The target is a flavin reductase family protein from an Oscillospiraceae bacterium.

Target sequence: MEINMALYSEYIEKAAEILPKGAFLTTFDGSKVNTMTIGWGTFGFQWGIPTAEVMVRQSRFTKEILDNSMEFTLTFPLDSSMQKELGGCGQKSGRDCDKIKEFNLTTVSAKEISTPVVACKGIAFECKVIAKTEMTTESTNPEVMDKWYKSGDLHTVYYAKVLACYELD

Starting nanobody, numbered sequentially along the chain: QVQLQESGGGLVQAGGSLRLSCAASGIIFDRYIVAWYRQTPGKQRERIAIIFRSGPINYVDSVKGRFTISRDDAKNTMYLQMNSLIPEDTAVYYCNLARFRGSTLETFWGRGTQVTVSS

Structure prediction before any mutation:
């Protein structure tokens, strides 16, 4: 199924504007849903397909799930109503609590993948991971290492095909 | 009514092979995650293989390279090909379906089939 590139372009423009304020990165291990807050990522066109790239620190519970399921959803809230939930989901580990219940989040089923979408007034992306790379000290600018990785815990970068993107009601 | 029926279990000699089948009725099969679990007495049920709807397949290390999960959506059936069986594979094997319907995680379990691997 081919994604509409004009809609993809429109939605990534809005998502890029929202991203520094936070978005939900959601994964599903087949039994339980986990979500975390992200503030970093990219959108592009690679391998002849529309892509999204997300960064997940080595230590995060999300990495364990994502390395196995190889799919995720992103939710970009269009307004500031979700800021408390974004703050909370960025601070707590899904190893220690059920974030969906703890922060009273609603999910809805995805169109193309098994992983549900955190529902709010926002933009959703449904993504299938096609490649990943581990960041290394040797390949990362020293200024970035000093500012963001003093204590280690580097990111894994996941490159994903965007299977669907749409506005949530 | 959704029903899952496992078949293909039984007694097999170590080093042998078995193929488990799980037929589903009452559902739109291709919308579900499919998985196989197994349980030995005194232990918790363990997921050993899964196919996510977008296609990724995952196995636990103890069966990787020996077991193959597959699905045939036209027949509403999933399979587990088990090769190079060892006595530690002795367990009751369960098929499992899962999907979100709206905000609800819907799951179904088979009744289980015994696999016994003799040394």
């Amino acid at each position: 199924m081919e994604i509409n590139m004009a809609l993809y372009s429109e939605y990534i423009e809005k998502a890029a504007e929202i991203l520094p304020k936070g978005a939900f990165l959601t994964t599903f291990d087949g039994s339980k849903v986990n979500t975390m807050t992200i503030g970093w990522g990219t959108f592009g066109f690679q391998w002849g397909i529309p892509t999204a790239e997300v960064m997940v620190r080595q230590s995060r519970f999300t990495k364990e799930i994502l390395d196995n399921s190889m799919e995720f959803t992103l939710t970009f809230p269009l307004d500031s109503s979700m800021q408390k939930e974004l703050g909370g989901c960025g601070q707590k580990s899904g190893r220690d609590c059920d974030k969906i219940k703890e922060f009273n989040l609603t999910t809805v089923s995805a169109k193309e993948i098994s992983t549900p979408v955190v529902a709010c007034k926002g933009i959703a992306f449904e993504c299938k991971v096609i490649a990943k790379t581990e960041m290394t000290t040797e390949s990362t600018n020293p200024e970035v290492m000093d500012k963001w990785y003093k204590s280690g815990d580097l990111h894994t970068v996941y490159y994903a095909k965007v299977l669907a993107c749409y506005e949530l009601d | 009514q959704v029903q899952l029926q496992e078949s293909g279990g039984g007694l097999v000699q170590a080093g042998g092979s078995l193929r488990l089948s799980c037929a589903a009725s009452g559902i739109i099969f291709d919308r579900y995650i499919v998985a196989w679990y197994r349980q030995t007495p005194g232990k918790q049920r363990e997921r050993i293989a899964i196919i996510f709807r977008s296609g990724p397949i995952n196995y636990v290390d103890s069966v990787k390279g020996r077991f193959t999960i597959s699905r045939d959506d036209a027949k509403n059936t999933m399979y587990l090909q088990m090769n190079s069986l060892i006595p530690e594979d002795t367990a009751v094997y369960y098929c499992n379906l899962a999907r979100f319907r709206g905000s609800t995680l819907e799951t179904f379990w088979g009744r289980g089939t015994q696999v016994t691997v003799s040394s």

All structures and outcomes here are computed predictions, not measurements.

## Position 33

What does valine in place of Ile33 do to the binder's CDR1 loop? It ranks level with the parent sequence, the best design so far, which changes only when a step ranks better. The shorter side chain keeps the target's Phe28 but loses Ser114, while contacts shift in the other loops.

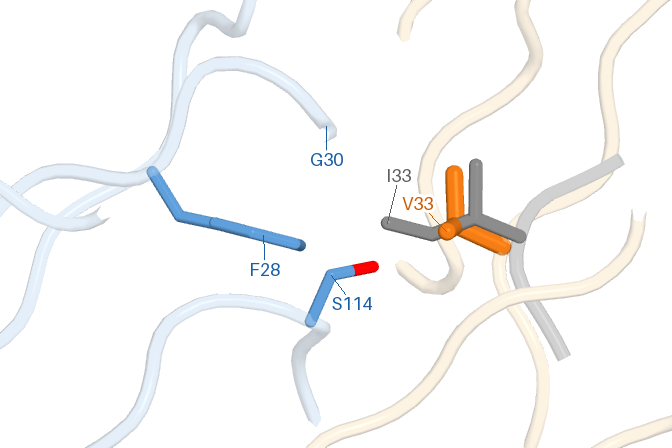
Valine (orange) in place of Ile33 (gray), with target Phe28, Gly30 and Ser114 (blue). The close-ups each come from a single predicted structure, whose polar contacts are dashed; a bond that most other predictions lack is treated as absent in the text.

## Positions 98 and 103

How does CDR3 take tryptophan in place of Ala98 and leucine in place of Ser103? The design ranks far worse. The original residues only graze the target's Gly30 and Thr107, respectively, and the edited binder cannot be placed reliably. Added bulk is a plausible cause, though either edit could be responsible.

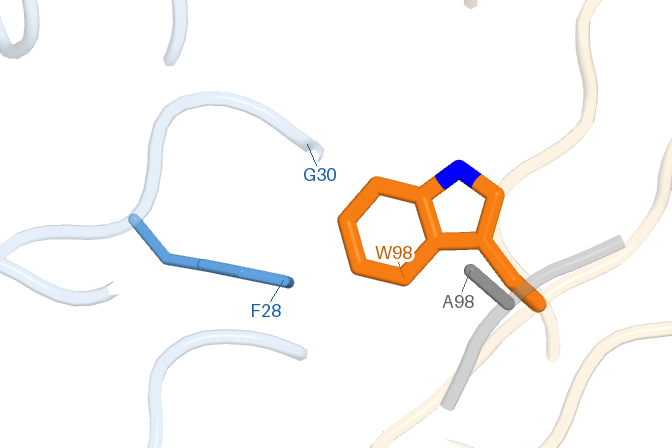
Tryptophan in place of Ala98, with target Phe28 and Gly30.

## Position 58

What about threonine in place of Asn58, in CDR2? This edit is predicted to be harmless. Asparagine both touches and hydrogen-bonds to the target's Asn68. Threonine keeps only the packing, so the bond appears dispensable.

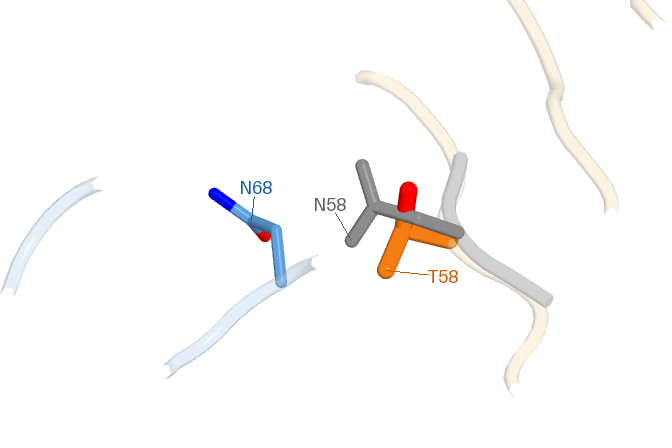
Threonine in place of Asn58, beside target Asn68.

## Position 52

Does histidine in place of Phe52, also in CDR2, make a difference? It ranks about the same. Phenylalanine rests against the target's Asp29 and Ser69. Histidine keeps Ser69 and trades Asp29 for Asn68, hydrogen-bonding to its backbone, so a polar ring seems to serve equally well.

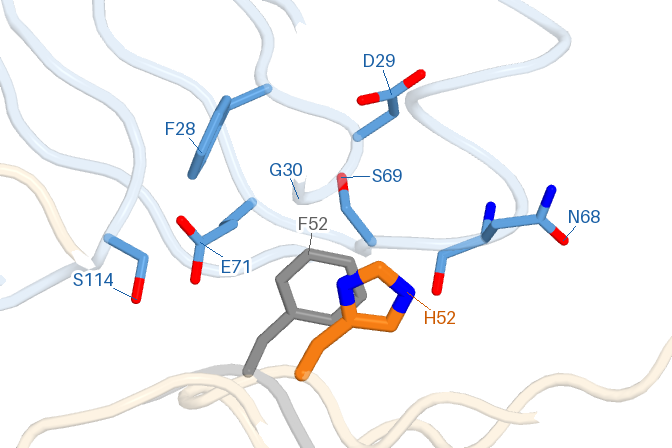
Histidine in place of Phe52, with target Asp29, Asn68 and Ser69.

## Position 54

What happens in CDR2 with glycine in place of Ser54? The ranking hardly moves. Serine's hydrogen bond to the target's Glu71 and its packing against Ile113 disappear. The bond to target Lys128 survives because it comes from the binder's backbone and needs no side chain.

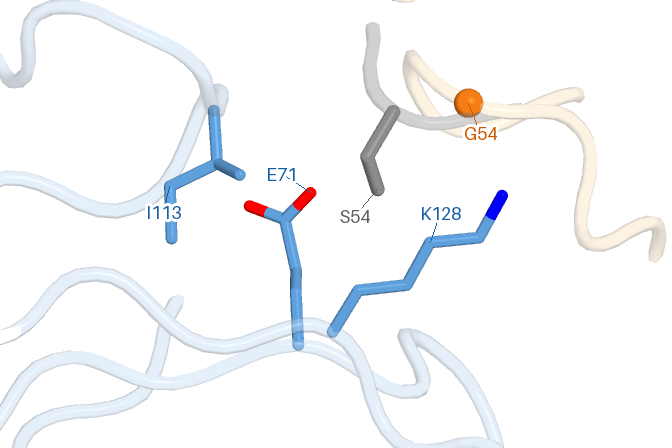
Glycine in place of Ser54, with target Glu71, Ile113 and Lys128.

## Positions 54 and 105

And asparagine in place of Ser54, with glutamate in place of Leu105 in CDR3? Together they are predicted to be very harmful. Asparagine loses the target's Ile113, but still bonds to Glu71 and adds a bond to the Met70 backbone. Where leucine covered the target's Phe28 and Ser31, glutamate touches only Phe28. A charge against an aromatic ring may be costly, but this step does not separate the edits.

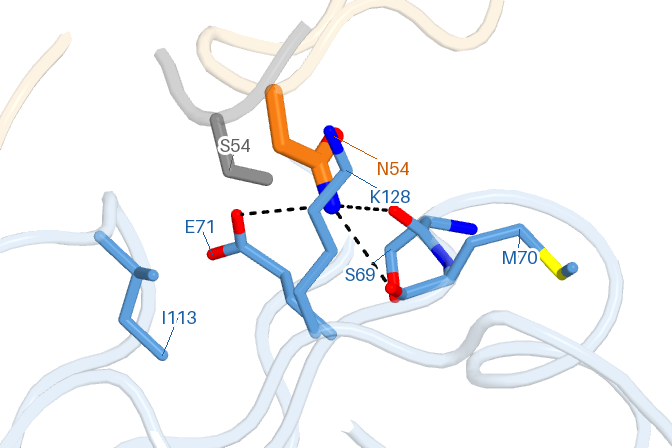
Asparagine in place of Ser54, with target Met70, Glu71 and Lys128.

## Position 105

How does histidine in place of Leu105 fare? It ranks worse. Histidine retains leucine's contacts with the target's Phe28 and Ser31, and even adds a hydrogen bond to the Ser31 backbone. The contacts do not explain the loss; perhaps the surface around Phe28 prefers a nonpolar partner.

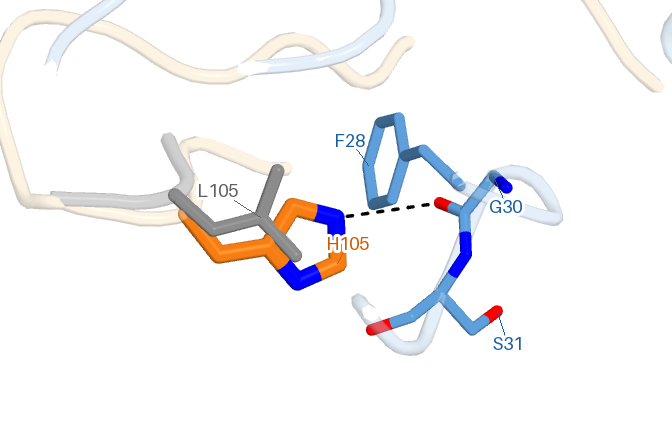
Histidine in place of Leu105, near target Phe28 and Ser31.

## Position 52 again

What comes of tryptophan in place of Phe52? The edit is predicted to be harmless, with no gain. The larger ring keeps the target's Asp29 and Ser69 and extends to Phe28 and Gly30. Touching more of the target need not improve a design.

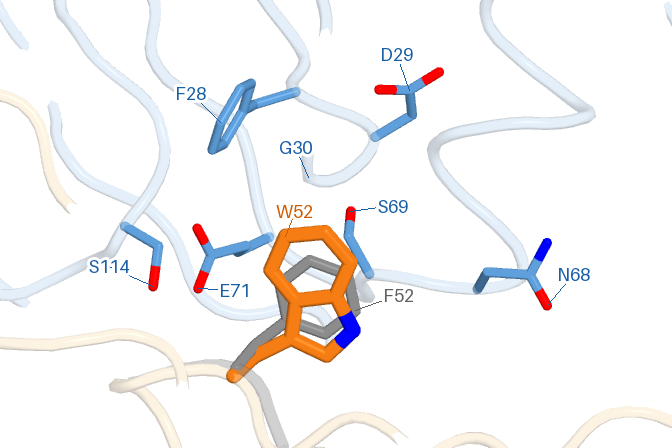
Tryptophan in place of Phe52, with target Phe28, Asp29, Gly30 and Ser69.

## Position 29

Does isoleucine in place of the binder's Phe29 matter? The design ranks alongside the parent sequence. Neither side chain at this CDR1 position makes lasting contact with the target, which fits the lack of effect.

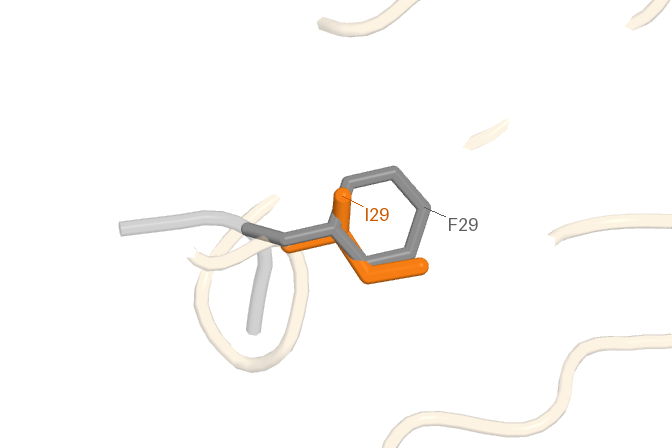
Isoleucine in place of Phe29, with no target residue near enough to show.

## Positions 98 and 103 again

What of lysine in place of Ala98 and alanine in place of Ser103? The pair ranks better, and both edits enter the parent sequence. Where Ala98 only brushed the target's Gly30, the long, flexible lysine hydrogen-bonds to that residue's backbone and to Ser31. Position 103 still just skims target Thr107. The new bonds suggest that lysine contributes, although neither edit is tested alone.

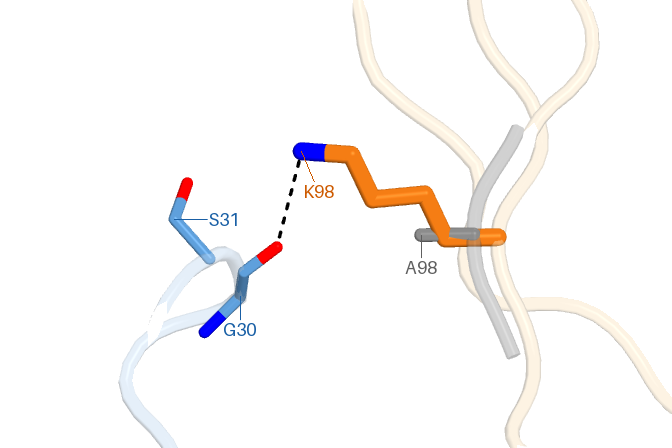
Lysine in place of Ala98, with target Gly30 and Ser31.

## Position 53

How does CDR2 respond to glutamate in place of Arg53? The charge reversal is predicted to be harmful. Glutamate adds hydrogen bonds to the target's Ser114, but gives up arginine's bond to the Lys111 backbone, which the binder's Arg31 picks up. Glutamate's side chain cannot donate to a backbone carbonyl, and its charge may sit poorly near target Glu112.

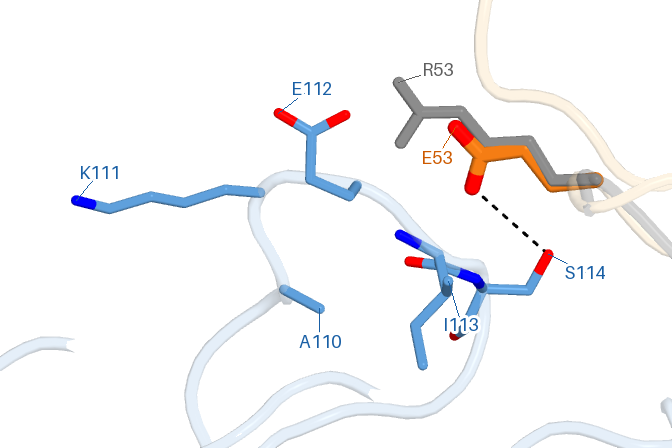
Glutamate in place of Arg53, with target Lys111, Glu112, Ile113 and Ser114.

## Positions 52 and 103

What if histidine in place of Phe52 comes with leucine in place of Ala103? This design ranks far worse. In the parent sequence, Phe52 meets the target's Asp29 and Ser69 and Ala103 grazes Thr107; after the edits, no dependable binding arrangement emerges. Histidine was harmless in the earlier parent sequence, and both designs with Leu103 fail in the same way, so suspicion falls on leucine.

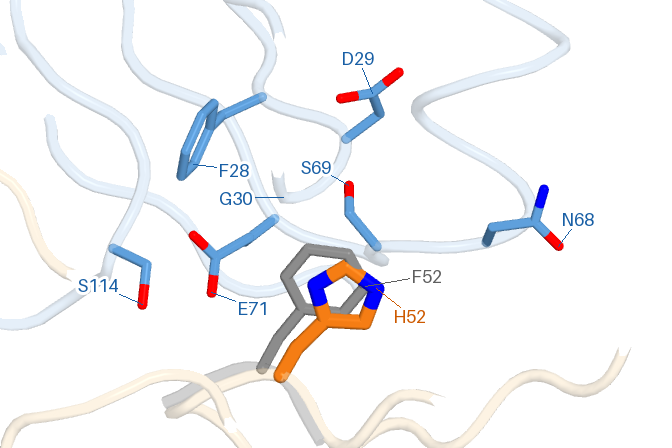
Histidine in place of Phe52, near target Asp29, Asn68 and Ser69.

## Positions 52 and 98

Where do leucine in place of Phe52 and arginine in place of Lys98 leave the design? It ranks worse. Arginine reproduces lysine's bonds to the target's Gly30 and Ser31. Leucine keeps target Ser69 but exchanges Asp29 for Glu71 and Ser114. Since histidine and tryptophan were tolerated here, the missing ring may matter, though arginine could share the blame.

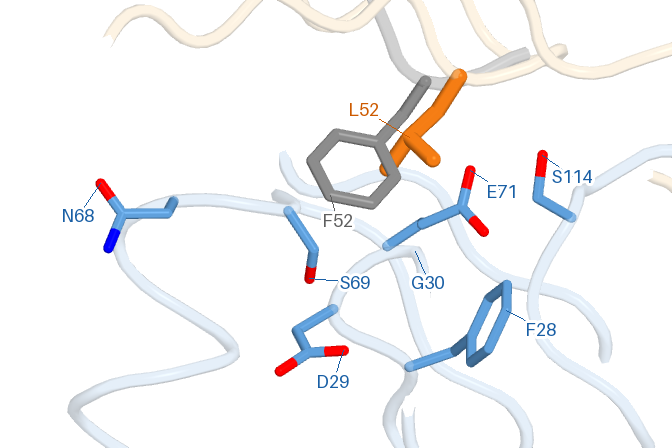
Leucine in place of Phe52, with target Asp29, Ser69, Glu71 and Ser114.

## Positions 54 and 56

What follows from aspartate in place of Ser54 and methionine in place of Pro56? These CDR2 edits are predicted to be strongly harmful as a pair. Serine's contacts with the target's Glu71, Ile113 and Lys128 vanish, and aspartate sets its negative charge beside that of Glu71. Methionine lies against target Ser69 and Met70 as proline did, which makes repulsion the likelier explanation.

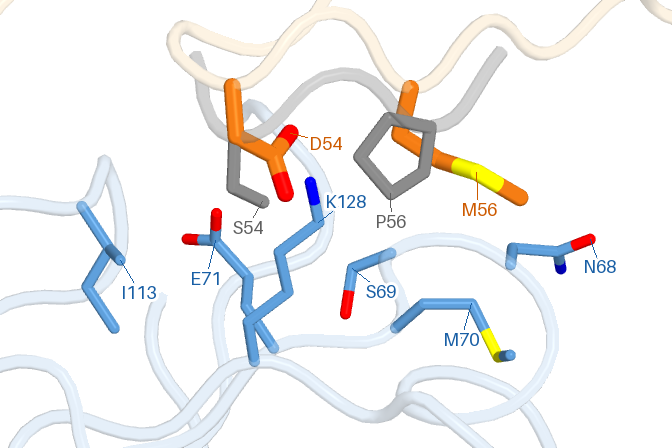
Aspartate in place of Ser54 and methionine in place of Pro56, with target Ser69, Met70 and Glu71.

## Position 56

How about threonine in place of Pro56? It is predicted to be helpful and joins the parent sequence. Threonine preserves proline's packing against the target's Ser69 and Met70 and adds a hydrogen bond to the Ser69 backbone. Proline has no hydrogen to donate, so this bond is a likely source of the gain.

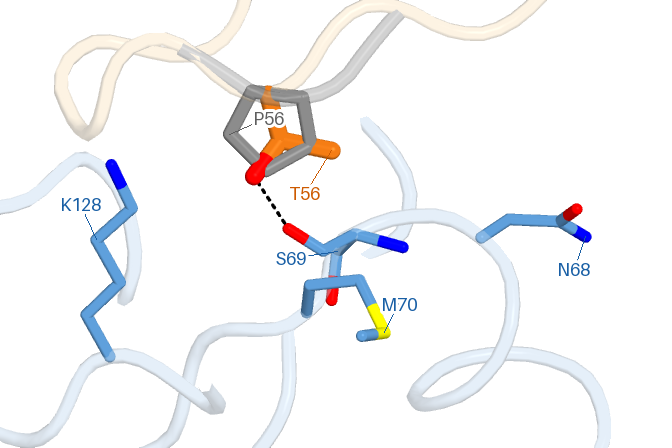
Threonine in place of Pro56, beside target Ser69 and Met70.

## Positions 53 and 103

What is the effect of serine in place of Arg53 with valine in place of Ala103? The result ranks far worse. Like glutamate before it, serine gains bonds to the target's Ser114 but loses the Lys111 backbone. Valine lightly touches target Thr106 as well as Thr107. The shorter reach at 53, the extra bulk at 103, or both may account for the drop.

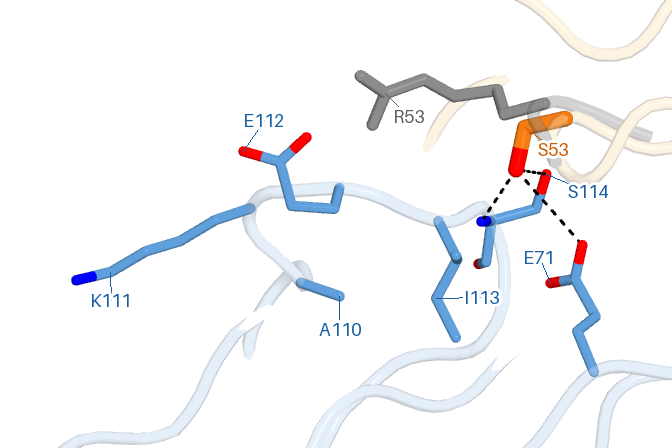
Serine in place of Arg53, with target Lys111, Ile113 and Ser114.

## Position 33 again

What does threonine in place of Ile33 do? It ranks better and is kept. Isoleucine's packing against the target's Phe28 and Ser114 gives way to a hydrogen bond with Ser114. The binder's Phe52 also gains contact with target Gly30 and Ser114, and its Ala103 bonds backbone to backbone with target Thr107. Valine, similar in shape, changed little earlier, which suggests that the hydroxyl is what helps.

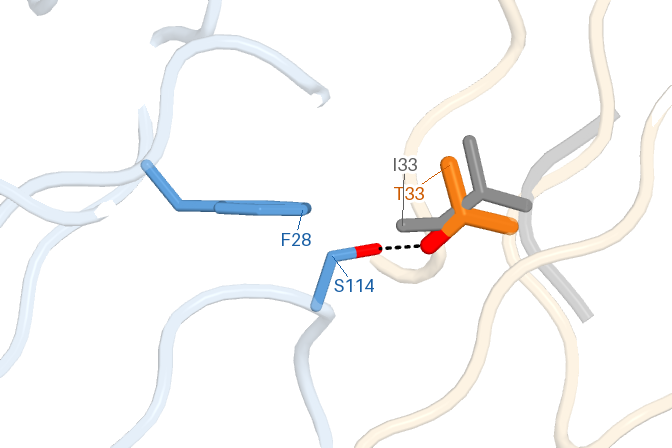
Threonine in place of Ile33, with target Phe28 and Ser114.

## What the target wants

The best design carries Thr33, Thr56, Lys98 and Ala103. It ranks far better than the start, and its interface is predicted with confidence.

Its sequence: QVQLQESGGGLVQAGGSLRLSCAASGIIFDRYTVAWYRQTPGKQRERIAIIFRSGTINYVDSVKGRFTISRDDAKNTMYLQMNSLIPEDTAVYYCNLKRFRGATLETFWGRGTQVTVSS

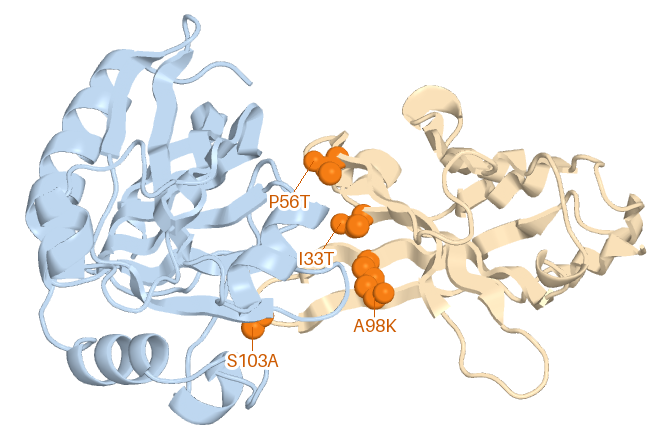
The final complex, with the target pale blue, the binder pale orange and side chains that differ from the start as orange spheres.

The predictions favor hydrogen-bond donors that reach the target's loops: binder Thr33 to Ser114, and binder Arg53, Thr56 and Lys98 to the backbones of Lys111, Ser69 and Gly30, respectively. Around the target's Phe28 they favor largely nonpolar packing, with leucine at binder position 105 and probably an aromatic ring at 52. The binder's Phe100 shares this patch, and its framework Arg47 bonds to the backbone of target Asp29, but neither is varied. Glycine is tolerated at binder position 54, and threonine at 58.

They disfavor glutamate at binder position 53 and histidine at 105, even though both make new hydrogen bonds. Less certainly, because the evidence comes from paired edits, they also disfavor a negative charge at 54 or 105 and anything bulkier than alanine or serine at 103.